# Fitting an antibody to the helical face of a WXG100 protein

The surface this antibody covers is built from helices and is rich in charged and polar side chains, with small and hydrophobic residues between them. It belongs to a WXG100 family type VII secretion target from Bacillaceae.

Target sequence: MSNIRLNPDELEGYAANYSRKAEDINGTIVELTQLTTNLGDLWEGEAFQAFFDQFEELKPSFLSMVELLQKIDQQLVSTAGALRDADTNVAGQIRA

Starting heavy and light variable domains: VH: QVQLVESGGGVVQPGRSLRLSCAASGFTFSRYNMHWVRQAPGKGLEWVAVIRRDPDDKYYTDSVKGRFTISRDNSKNTLYLQMNTLRAEDTAVYYCARLRQKKGPILVLYMDVWGKGTTVTVSS VL: DIQMTQSPSSLSASVGDRVTITCRASQSIVYNLNWYQQKPGKAPKLLIYAVDNLQSGVPSRFSGSGSGTDFTLTISSLQPEDFATYYCQQYVRYRATFGGGTKVEIK

The predicted pose of the binder on its target:
Amino acid sequence: MSNIRLNPDELEGYAANYSRKAEDINGTIVELTQLTTNLGDLWEGEAFQAFFDQFEELKPSFLSMVELLQKIDQQLVSTAGALRDADTNVAGQIRA
Amino acid sequence: QVQLVESGGGVVQPGRSLRLSCAASGFTFSRYNMHWVRQAPGKGLEWVAVIRRDPDDKYYTDSVKGRFTISRDNSKNTLYLQMNTLRAEDTAVYYCARLRQKKGPILVLYMDVWGKGTTVTVSS
Amino acid sequence: DIQMTQSPSSLSASVGDRVTITCRASQSIVYNLNWYQQKPGKAPKLLIYAVDNLQSGVPSRFSGSGSGTDFTLTISSLQPEDFATYYCQQYVRYRATFGGGTKVEIK
């Protein structure tokens, strides 16, 4: 606790990392969709169709993770802004 | 108002260097990923490079990798493109563009604000 | 890399015509497809994001559709200000790829 301080710039750094991870997962979803489509060209029958249906059913879970990471980004940016506003107000009162 | 203004274009010989700048105003520059997109005369749009909010996260199209360096100075609200070892095929109008991440249940990414462009001509 | 093939490369149309422009991705991009309009000497302007969402200020005569690999931009009744070049764009992660463009000219 004593070695950890609230720093707006550091919070925005973490926010940027969550934003990057959201983009990376979205890209992975696209890559896996293509990979699964390509597999369908090589693998035919009901077994593949069952696999494909399961993949499509799981895709919304990955999209929910992307949304969560975007929300964390937004929250960290908002918190950083609030901390800067509070610090500016205190500095103004001290100098007054 | 949100605005992007490019500068630094010109006429240069092959093998020479240029540095492009893009001045941003009207928004919190440090919170946005930024792109360079170019358009050769009479041709379509070609993505060149991106720098993320984390300035160490940079990516380039293959034809410029190793020759171009994208960078940003958040204290000056400025995006840069250092273009070394210029070739005739680098002749284009260069645009900077701001990447928007739209809030919602799905990830939506698009370039919502573009600069006016700056022209680079590489001729012997 | 994801390649974007846009057709036609150009077309001529009259005011009031219905115009359709197509864009094909070399692989599925799910919904990661945007449309831009560019007038001569001007920077591109966003029209549609994520397949079918109109950007603020874009007239309702513009619409988008499609999914996966095949996408369409439609202008239901062409207006004089719509003569421009239109580009599709994929943006899945960090690498953006544009189609070759479609020039819409007055007949």

Every structure and every verdict on binding here comes from computation, and none from measurement. Residues are numbered sequentially along each chain, without an antibody numbering scheme.

At the start, the heavy chain lies across target residues from E12 to N26 and from V66 to R84, while the light chain covers the stretch from E23 to Q34. Each round modifies the best design so far and is compared with it.

## Round 1

We begin with heavy R53→H + heavy G104→S. R53, in CDR-H2, packs against target A16 and forms a salt bridge with target D73. G104, in CDR-H3, grazes target E67 and Q70.

The pair is predicted to be strongly affinity-reducing and is dropped. The variant has no reliable pose. Histidine is shorter than arginine and mostly uncharged, so it may lose the salt bridge, but replacing a flexible glycine could also be responsible.

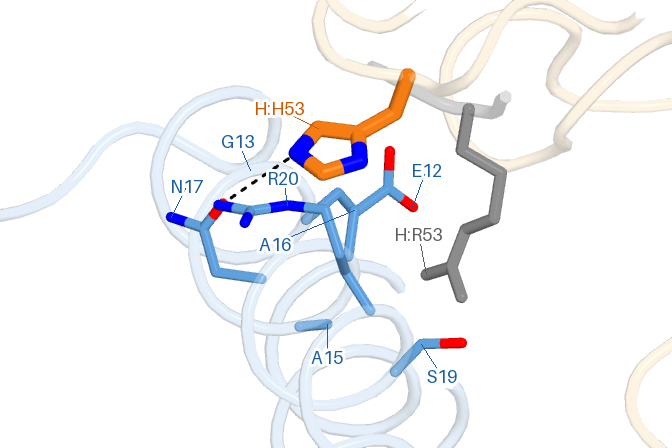
Heavy R53→H near target A16, S19 and R20, with the old side chain gray, the new one orange and target residues blue. The close-ups each come from a single predicted structure, whose polar contacts are dashed; some don't hold up in repeat predictions, and the text doesn't count them.

## Round 2

Heavy L107→M + heavy L109→I alters two CDR-H3 leucines. L107 rests on target E23, N26, V66 and Q70, and L109 on target E23.

The predicted affinity roughly equals that of the best design so far, so both leucines stay. M107 trades target V66 for A22 and makes a backbone hydrogen bond to N26, while I109 only brushes N26. These similar hydrophobic side chains seem to rearrange contacts without a net gain.

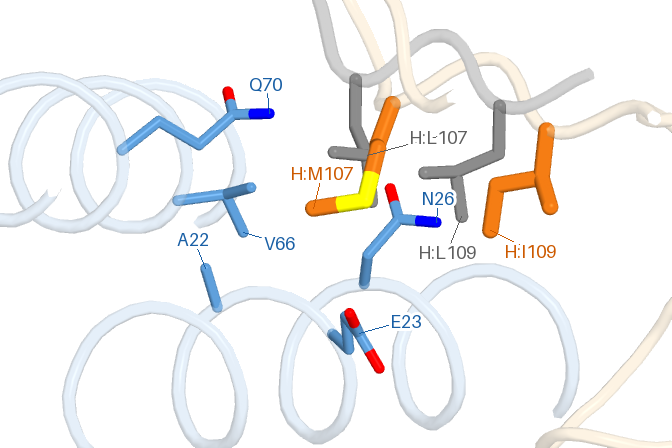
Heavy L107→M + heavy L109→I with target A22, E23, N26, V66 and Q70.

## Round 3

Next comes heavy L109→R + light S28→M. L109 leans on target E23, and S28, in CDR-L1, hydrogen-bonds through its backbone to target Q34.

Predicted binding goes down, and the pair is set aside. No dependable pose emerges to show why. Arginine might seem a natural partner for glutamate, but both replacements are longer than the originals, and either could crowd the interface.

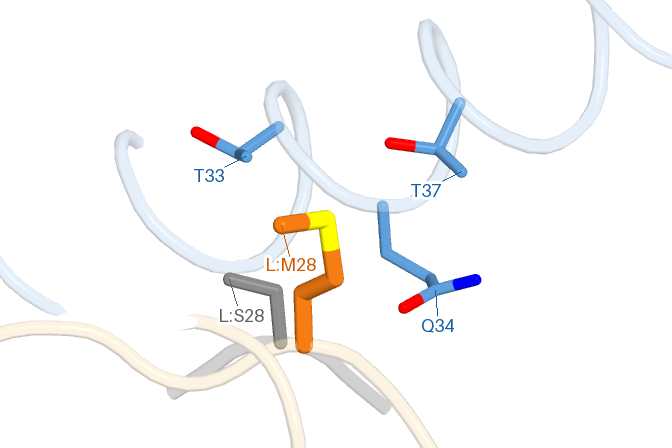
Light S28→M, with the variant laid onto the earlier design's pose, beside target T33, Q34 and T37.

## Round 4

Heavy D54→Q + light Y31→K changes two peripheral residues. D54, in CDR-H2, skims target A16 and N17, and Y31, in CDR-L1, skims target N26 and L63.

Were the binder to take on both, the expected result would be essentially unchanged binding, so neither is kept. Q54 packs on target A16 and hydrogen-bonds to N17 and the G13 backbone. K31 finds no lasting partner, and light N32 and V92 lose their hydrogen bonds to target N26. Gains and losses may cancel.

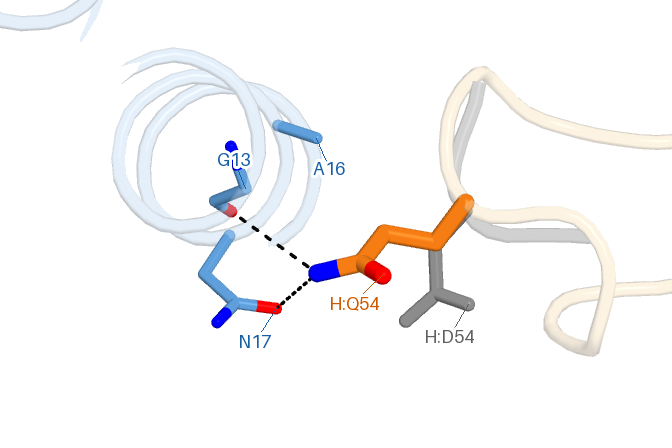
Heavy D54→Q beside target G13, A16 and N17.

## Round 5

A single change is made: heavy L109→Q, at the leucine lying against target E23.

The predicted outcome for binding is an improvement, and Q109 is carried forward. It packs on target E23 just as leucine did, so the contacts do not explain the gain. Possibly a neutral amide is more comfortable beside a carboxylate.

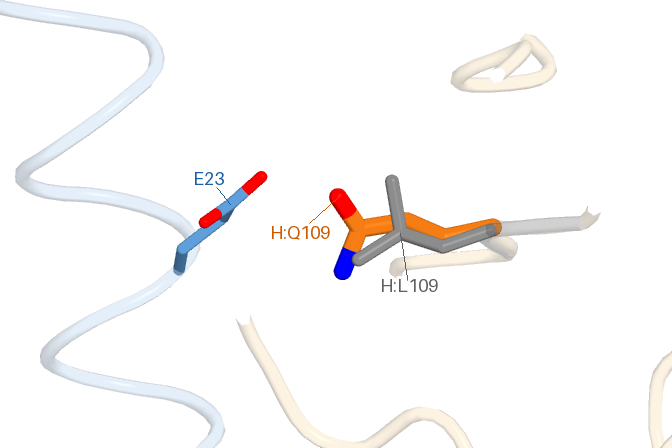
Heavy L109→Q next to target E23.

## Round 6

Heavy Q101→F replaces a CDR-H3 glutamine that currently hydrogen-bonds to target S19 and E23.

Per the model, this probably impairs recognition severely, and Q101 stays. The variant lacks a trustworthy pose. A phenyl ring can make neither hydrogen bond and adds rigid bulk, which suggests that this spot needs a slim, polar side chain.

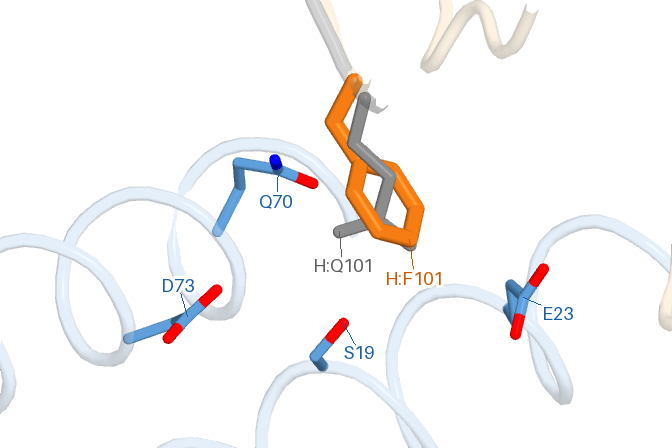
Heavy Q101→F among target S19, E23, Q70 and D73.

## Round 7

Heavy G104→K + heavy L107→N again changes CDR-H3. G104 lightly touches target E67 and Q70, while L107 packs on target E23, N26 and Q70.

The pair is classed as strongly affinity-reducing in the prediction and is discarded. It yields no convincing pose. Asparagine offers less hydrophobic surface than leucine, but both pairs that replace G104 have fared very poorly, so the loop may also need its glycine.

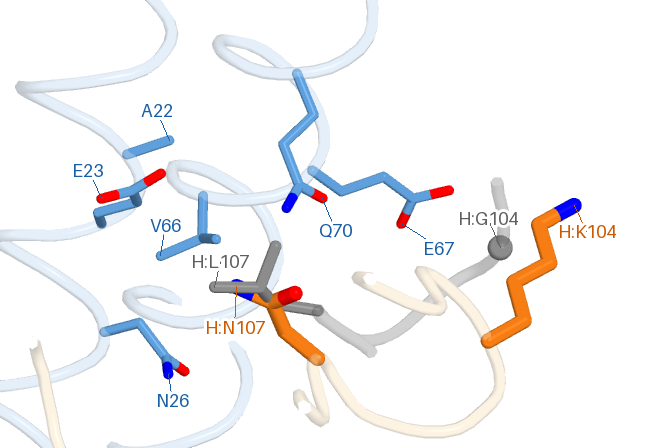
Heavy G104→K + heavy L107→N with target E23, N26, V66, E67 and Q70.

## Round 8

Heavy R52→Y + light R93→Y swaps two arginines. R52, in CDR-H2, forms a salt bridge with target E23 but lies against the like-charged target R20. R93, in CDR-L3, packs on target E23 and pairs with D24 and E31.

The computed affinity about matches that of the best design so far, and the pair is not adopted. Y52 packs on target R20 and E23 and hydrogen-bonds to E23. Y93 packs on target E23 and G27 and hydrogen-bonds to E31. Relief of repulsion near R20 may offset the lost salt bridges.

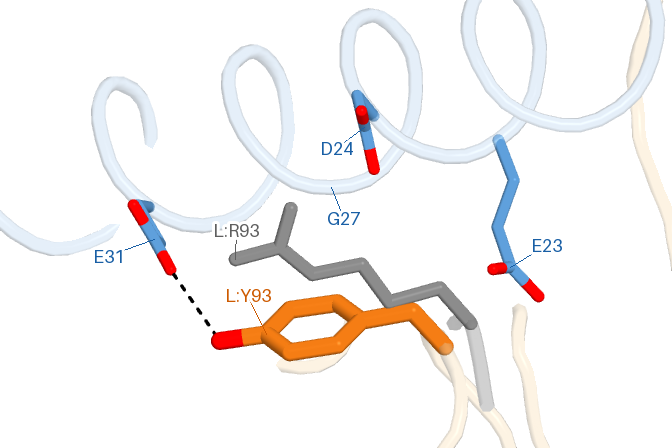
Light R93→Y beside target E23, D24, G27 and E31.

## Round 9

In heavy S30→I + light Y94→F, the CDR-H1 serine has no stable target contact, and the CDR-L3 tyrosine only grazes target E23.

Modelled binding falls, so both originals remain. I30 skims target D9 and G13, F94 packs on target E23, and the whole pose shifts. Heavy R31 exchanges its salt bridge to target E12 for one to D73, and heavy R53 leaves target A16. Either change may have nudged the binder into a poorer fit.

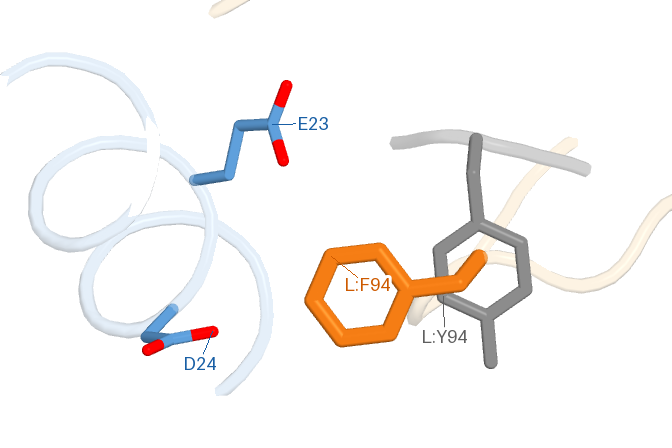
Light Y94→F near target E23 and D24.

## Round 10

Heavy N33→S + light R93→K shortens two side chains. N33, in CDR-H1, hydrogen-bonds to target E23, and R93 packs on that residue while bridging target D24 and E31.

Adopting them would bring a predicted loss of binding, so they are left behind. S33 loses steady contact. K93 packs on target G27 and keeps only the salt bridge to E31. Both have let go of target E23, probably for lack of reach, though their effects cannot be separated.

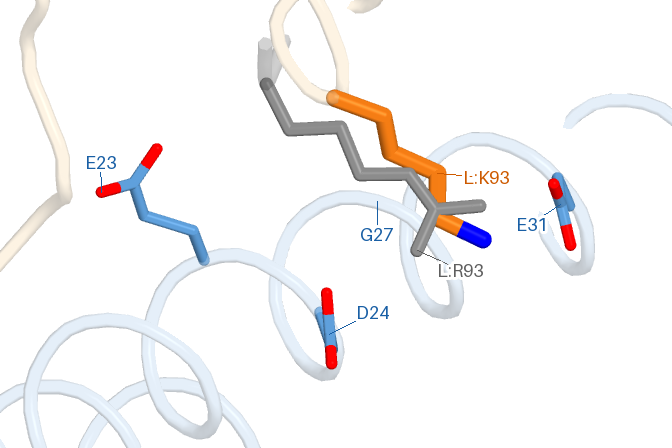
Light R93→K with target E23, D24, G27 and E31.

## Round 11

The change here is light Y31→E. In the best design so far, this tyrosine hydrogen-bonds to target N26 and packs on L63.

The computed outcome is no real change in binding, and Y31 stays. E31 on the light chain makes no steady contact, like the lysine in round 4. With either charge tolerated, the position seems to contribute little.

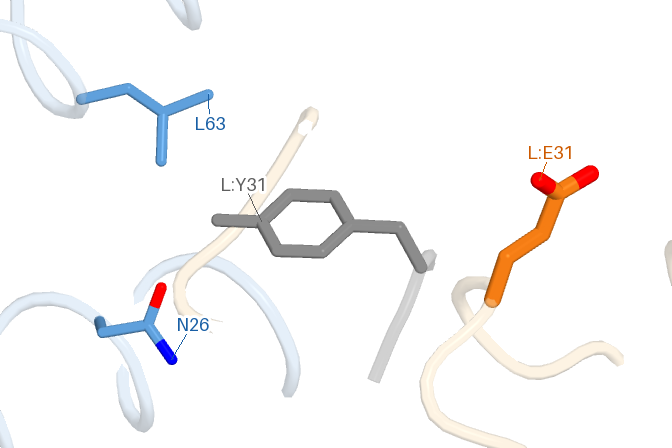
Light Y31→E near target N26 and L63.

## Round 12

Heavy R52→Y returns, now as heavy R52→Y + heavy K103→I. R52 still pairs with target E23 while pressing against target R20. K103, in CDR-H3, packs on target Q74.

The model indicates that this probably enhances recognition, and both changes are carried forward. Y52 packs on target R20 and E23 and hydrogen-bonds to E23, without the like-charge conflict. I103 spreads over target Q70, K71 and Q74, apparently using their aliphatic stems. Heavy K102 and Q109 also gain hydrogen bonds, to target Q70 and E23 respectively. Less positive charge near R20 and K71 plausibly helps, but neither change is tested alone.

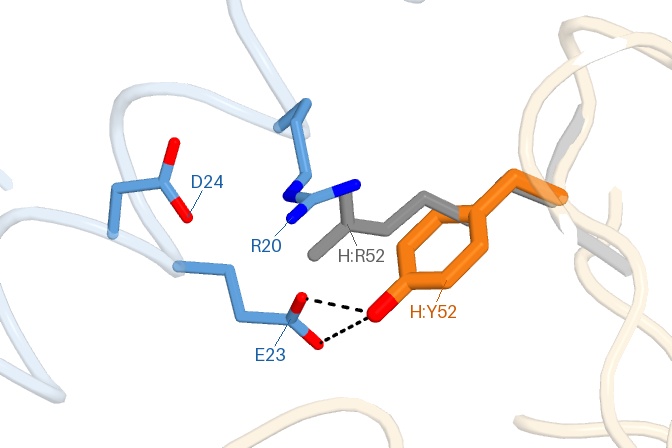
Heavy R52→Y beside target R20, E23 and D24.

## Round 13

Heavy K102→S + heavy Q109→Y revisits those CDR-H3 contacts. K102 bonds to target Q70 through its backbone, and Q109 both packs on and hydrogen-bonds to target E23.

The prediction classes the pair as affinity-neutral, and it is not retained. S102 loses contact, and Y109 keeps only the packing on target E23. Those hydrogen bonds may be dispensable, or offset by new contacts from heavy R53 and L107.

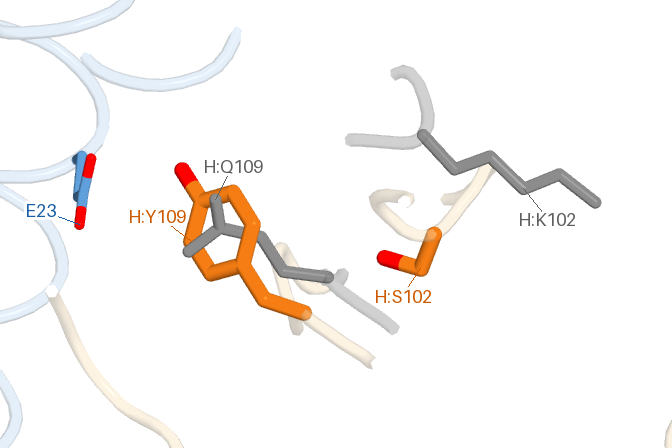
Heavy K102→S + heavy Q109→Y with target E23.

## Round 14

Light Y94→W enlarges a ring that makes only glancing contact with target E23.

Its predicted affinity is level with that of the best design so far, so Y94 remains. Tryptophan also just skims target E23, suggesting that the extra surface finds nothing to cover.

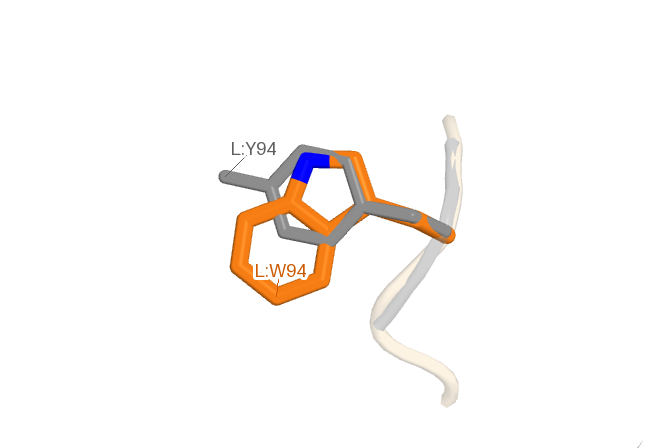
Light Y94→W, with no target residue close enough to be drawn.

## Round 15

Heavy Y59→F removes the hydroxyl from a CDR-H2 tyrosine that now packs on target R20 and hydrogen-bonds to it.

Predicted binding stays put, and the tyrosine is kept. F59 has no persistent target contact, so those interactions appear to add little, perhaps because water can satisfy the arginine equally well.

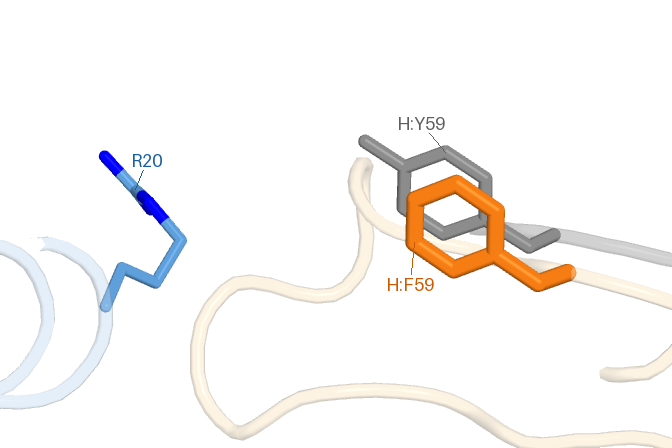
Heavy Y59→F next to target R20.

## Round 16

Now consider heavy Y52→E + light Q27→L. Y52 rests on target R20 and E23, hydrogen-bonding to the latter. Q27, in CDR-L1, packs on target Q34.

Taking these on would be expected to weaken binding, so both are dropped. L27 preserves the packing. E52 gains a salt bridge with target R20 but sits close to the like-charged E23, which loses its hydrogen bond from heavy Q109. Position 52 is the likelier cause: between opposite charges, either sign meets some repulsion.

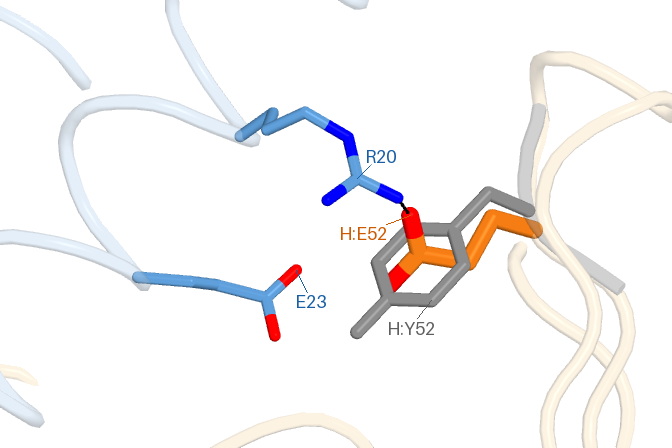
Heavy Y52→E with target R20 and E23.

## Round 17

The change light V92→N places an amide where a CDR-L3 valine packs on target V30.

The modelled outcome is about the same binding, and V92 stays. N92 makes no steady contact, while heavy I103 picks up target E67 and other contacts shift. The valine's small hydrophobic contact seems replaceable.

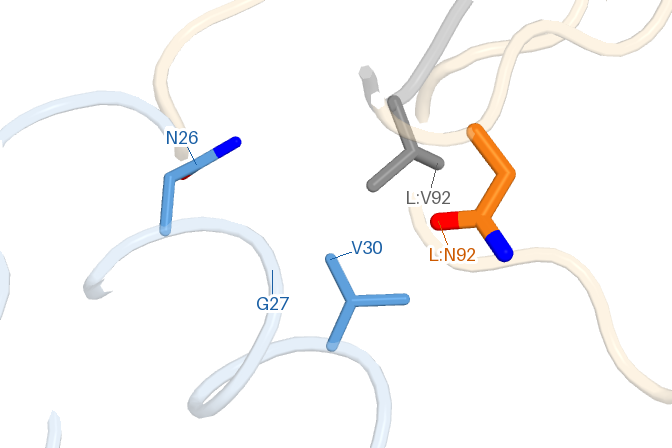
Light V92→N near target N26, G27 and V30.

## Round 18

Heavy L107→Y + light V30→L enlarges two hydrophobic residues. L107 currently packs on target N26, V66 and Q70. Light V30, in CDR-L1, packs on target V30 and T33.

By the model's account, the pair probably enhances recognition, and both changes are kept. Y107 retains the leucine's partners and adds target A22 and E23, although heavy Q109 no longer packs on E23. Light L30 touches the same residues as before. The broad ring plausibly fills the space between the helices better, but light L30 may share the credit.

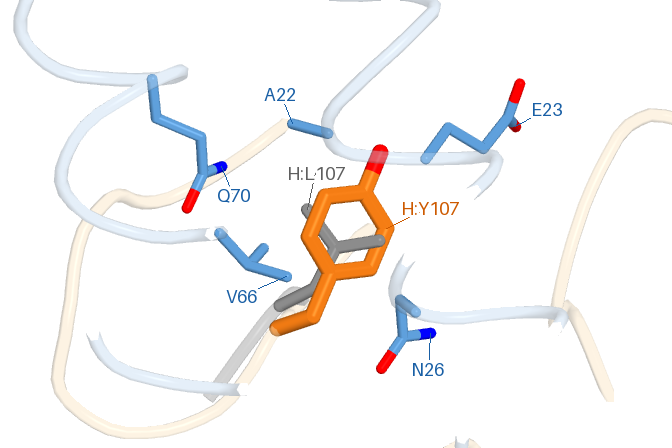
Heavy L107→Y among target A22, E23, N26, V66 and Q70.

## What this target wants from a binder

The best design overall carries heavy R52→Y + heavy K103→I + heavy L107→Y + heavy L109→Q + light V30→L. It is predicted to bind far better than the start, with moderate confidence in the modelled interface.

Final sequences: VH: QVQLVESGGGVVQPGRSLRLSCAASGFTFSRYNMHWVRQAPGKGLEWVAVIYRDPDDKYYTDSVKGRFTISRDNSKNTLYLQMNTLRAEDTAVYYCARLRQKIGPIYVQYMDVWGKGTTVTVSS VL: DIQMTQSPSSLSASVGDRVTITCRASQSILYNLNWYQQKPGKAPKLLIYAVDNLQSGVPSRFSGSGSGTDFTLTISSLQPEDFATYYCQQYVRYRATFGGGTKVEIK

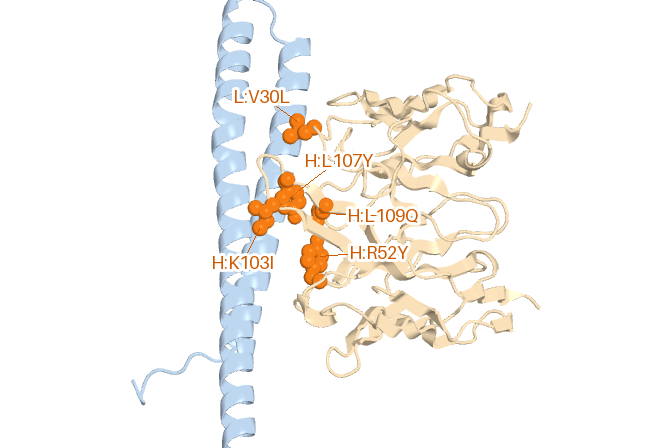
The whole final complex, with the target pale blue, the binder pale orange and side chains that differ from the start shown as orange spheres.

The predictions favor neutral hydrogen-bonding side chains around target S19, R20 and E23: tyrosine at heavy 52 and glutamine at heavy 101 and 109. They favor broad packing from an aromatic at heavy 107 over target A22, N26 and V66, and from aliphatic residues at heavy 103 near target Q70 to Q74 and at light 30 on target V30 and T33. Apart from the two glutamines, these preferences rest on paired changes.

Around this center, the favored design keeps its salt bridges: heavy R31 with target E12, heavy R53 with D73, heavy D57 with R20, and light R93 with D24 and E31. Light 31 and 92 and heavy 59 appear tolerant.

The predictions argue most clearly against phenylalanine at heavy 101. More tentatively, they disfavor a charge at heavy 52, replacing heavy R53 or G104, a small polar residue at heavy 107, and shortening the side chains that reach target E23.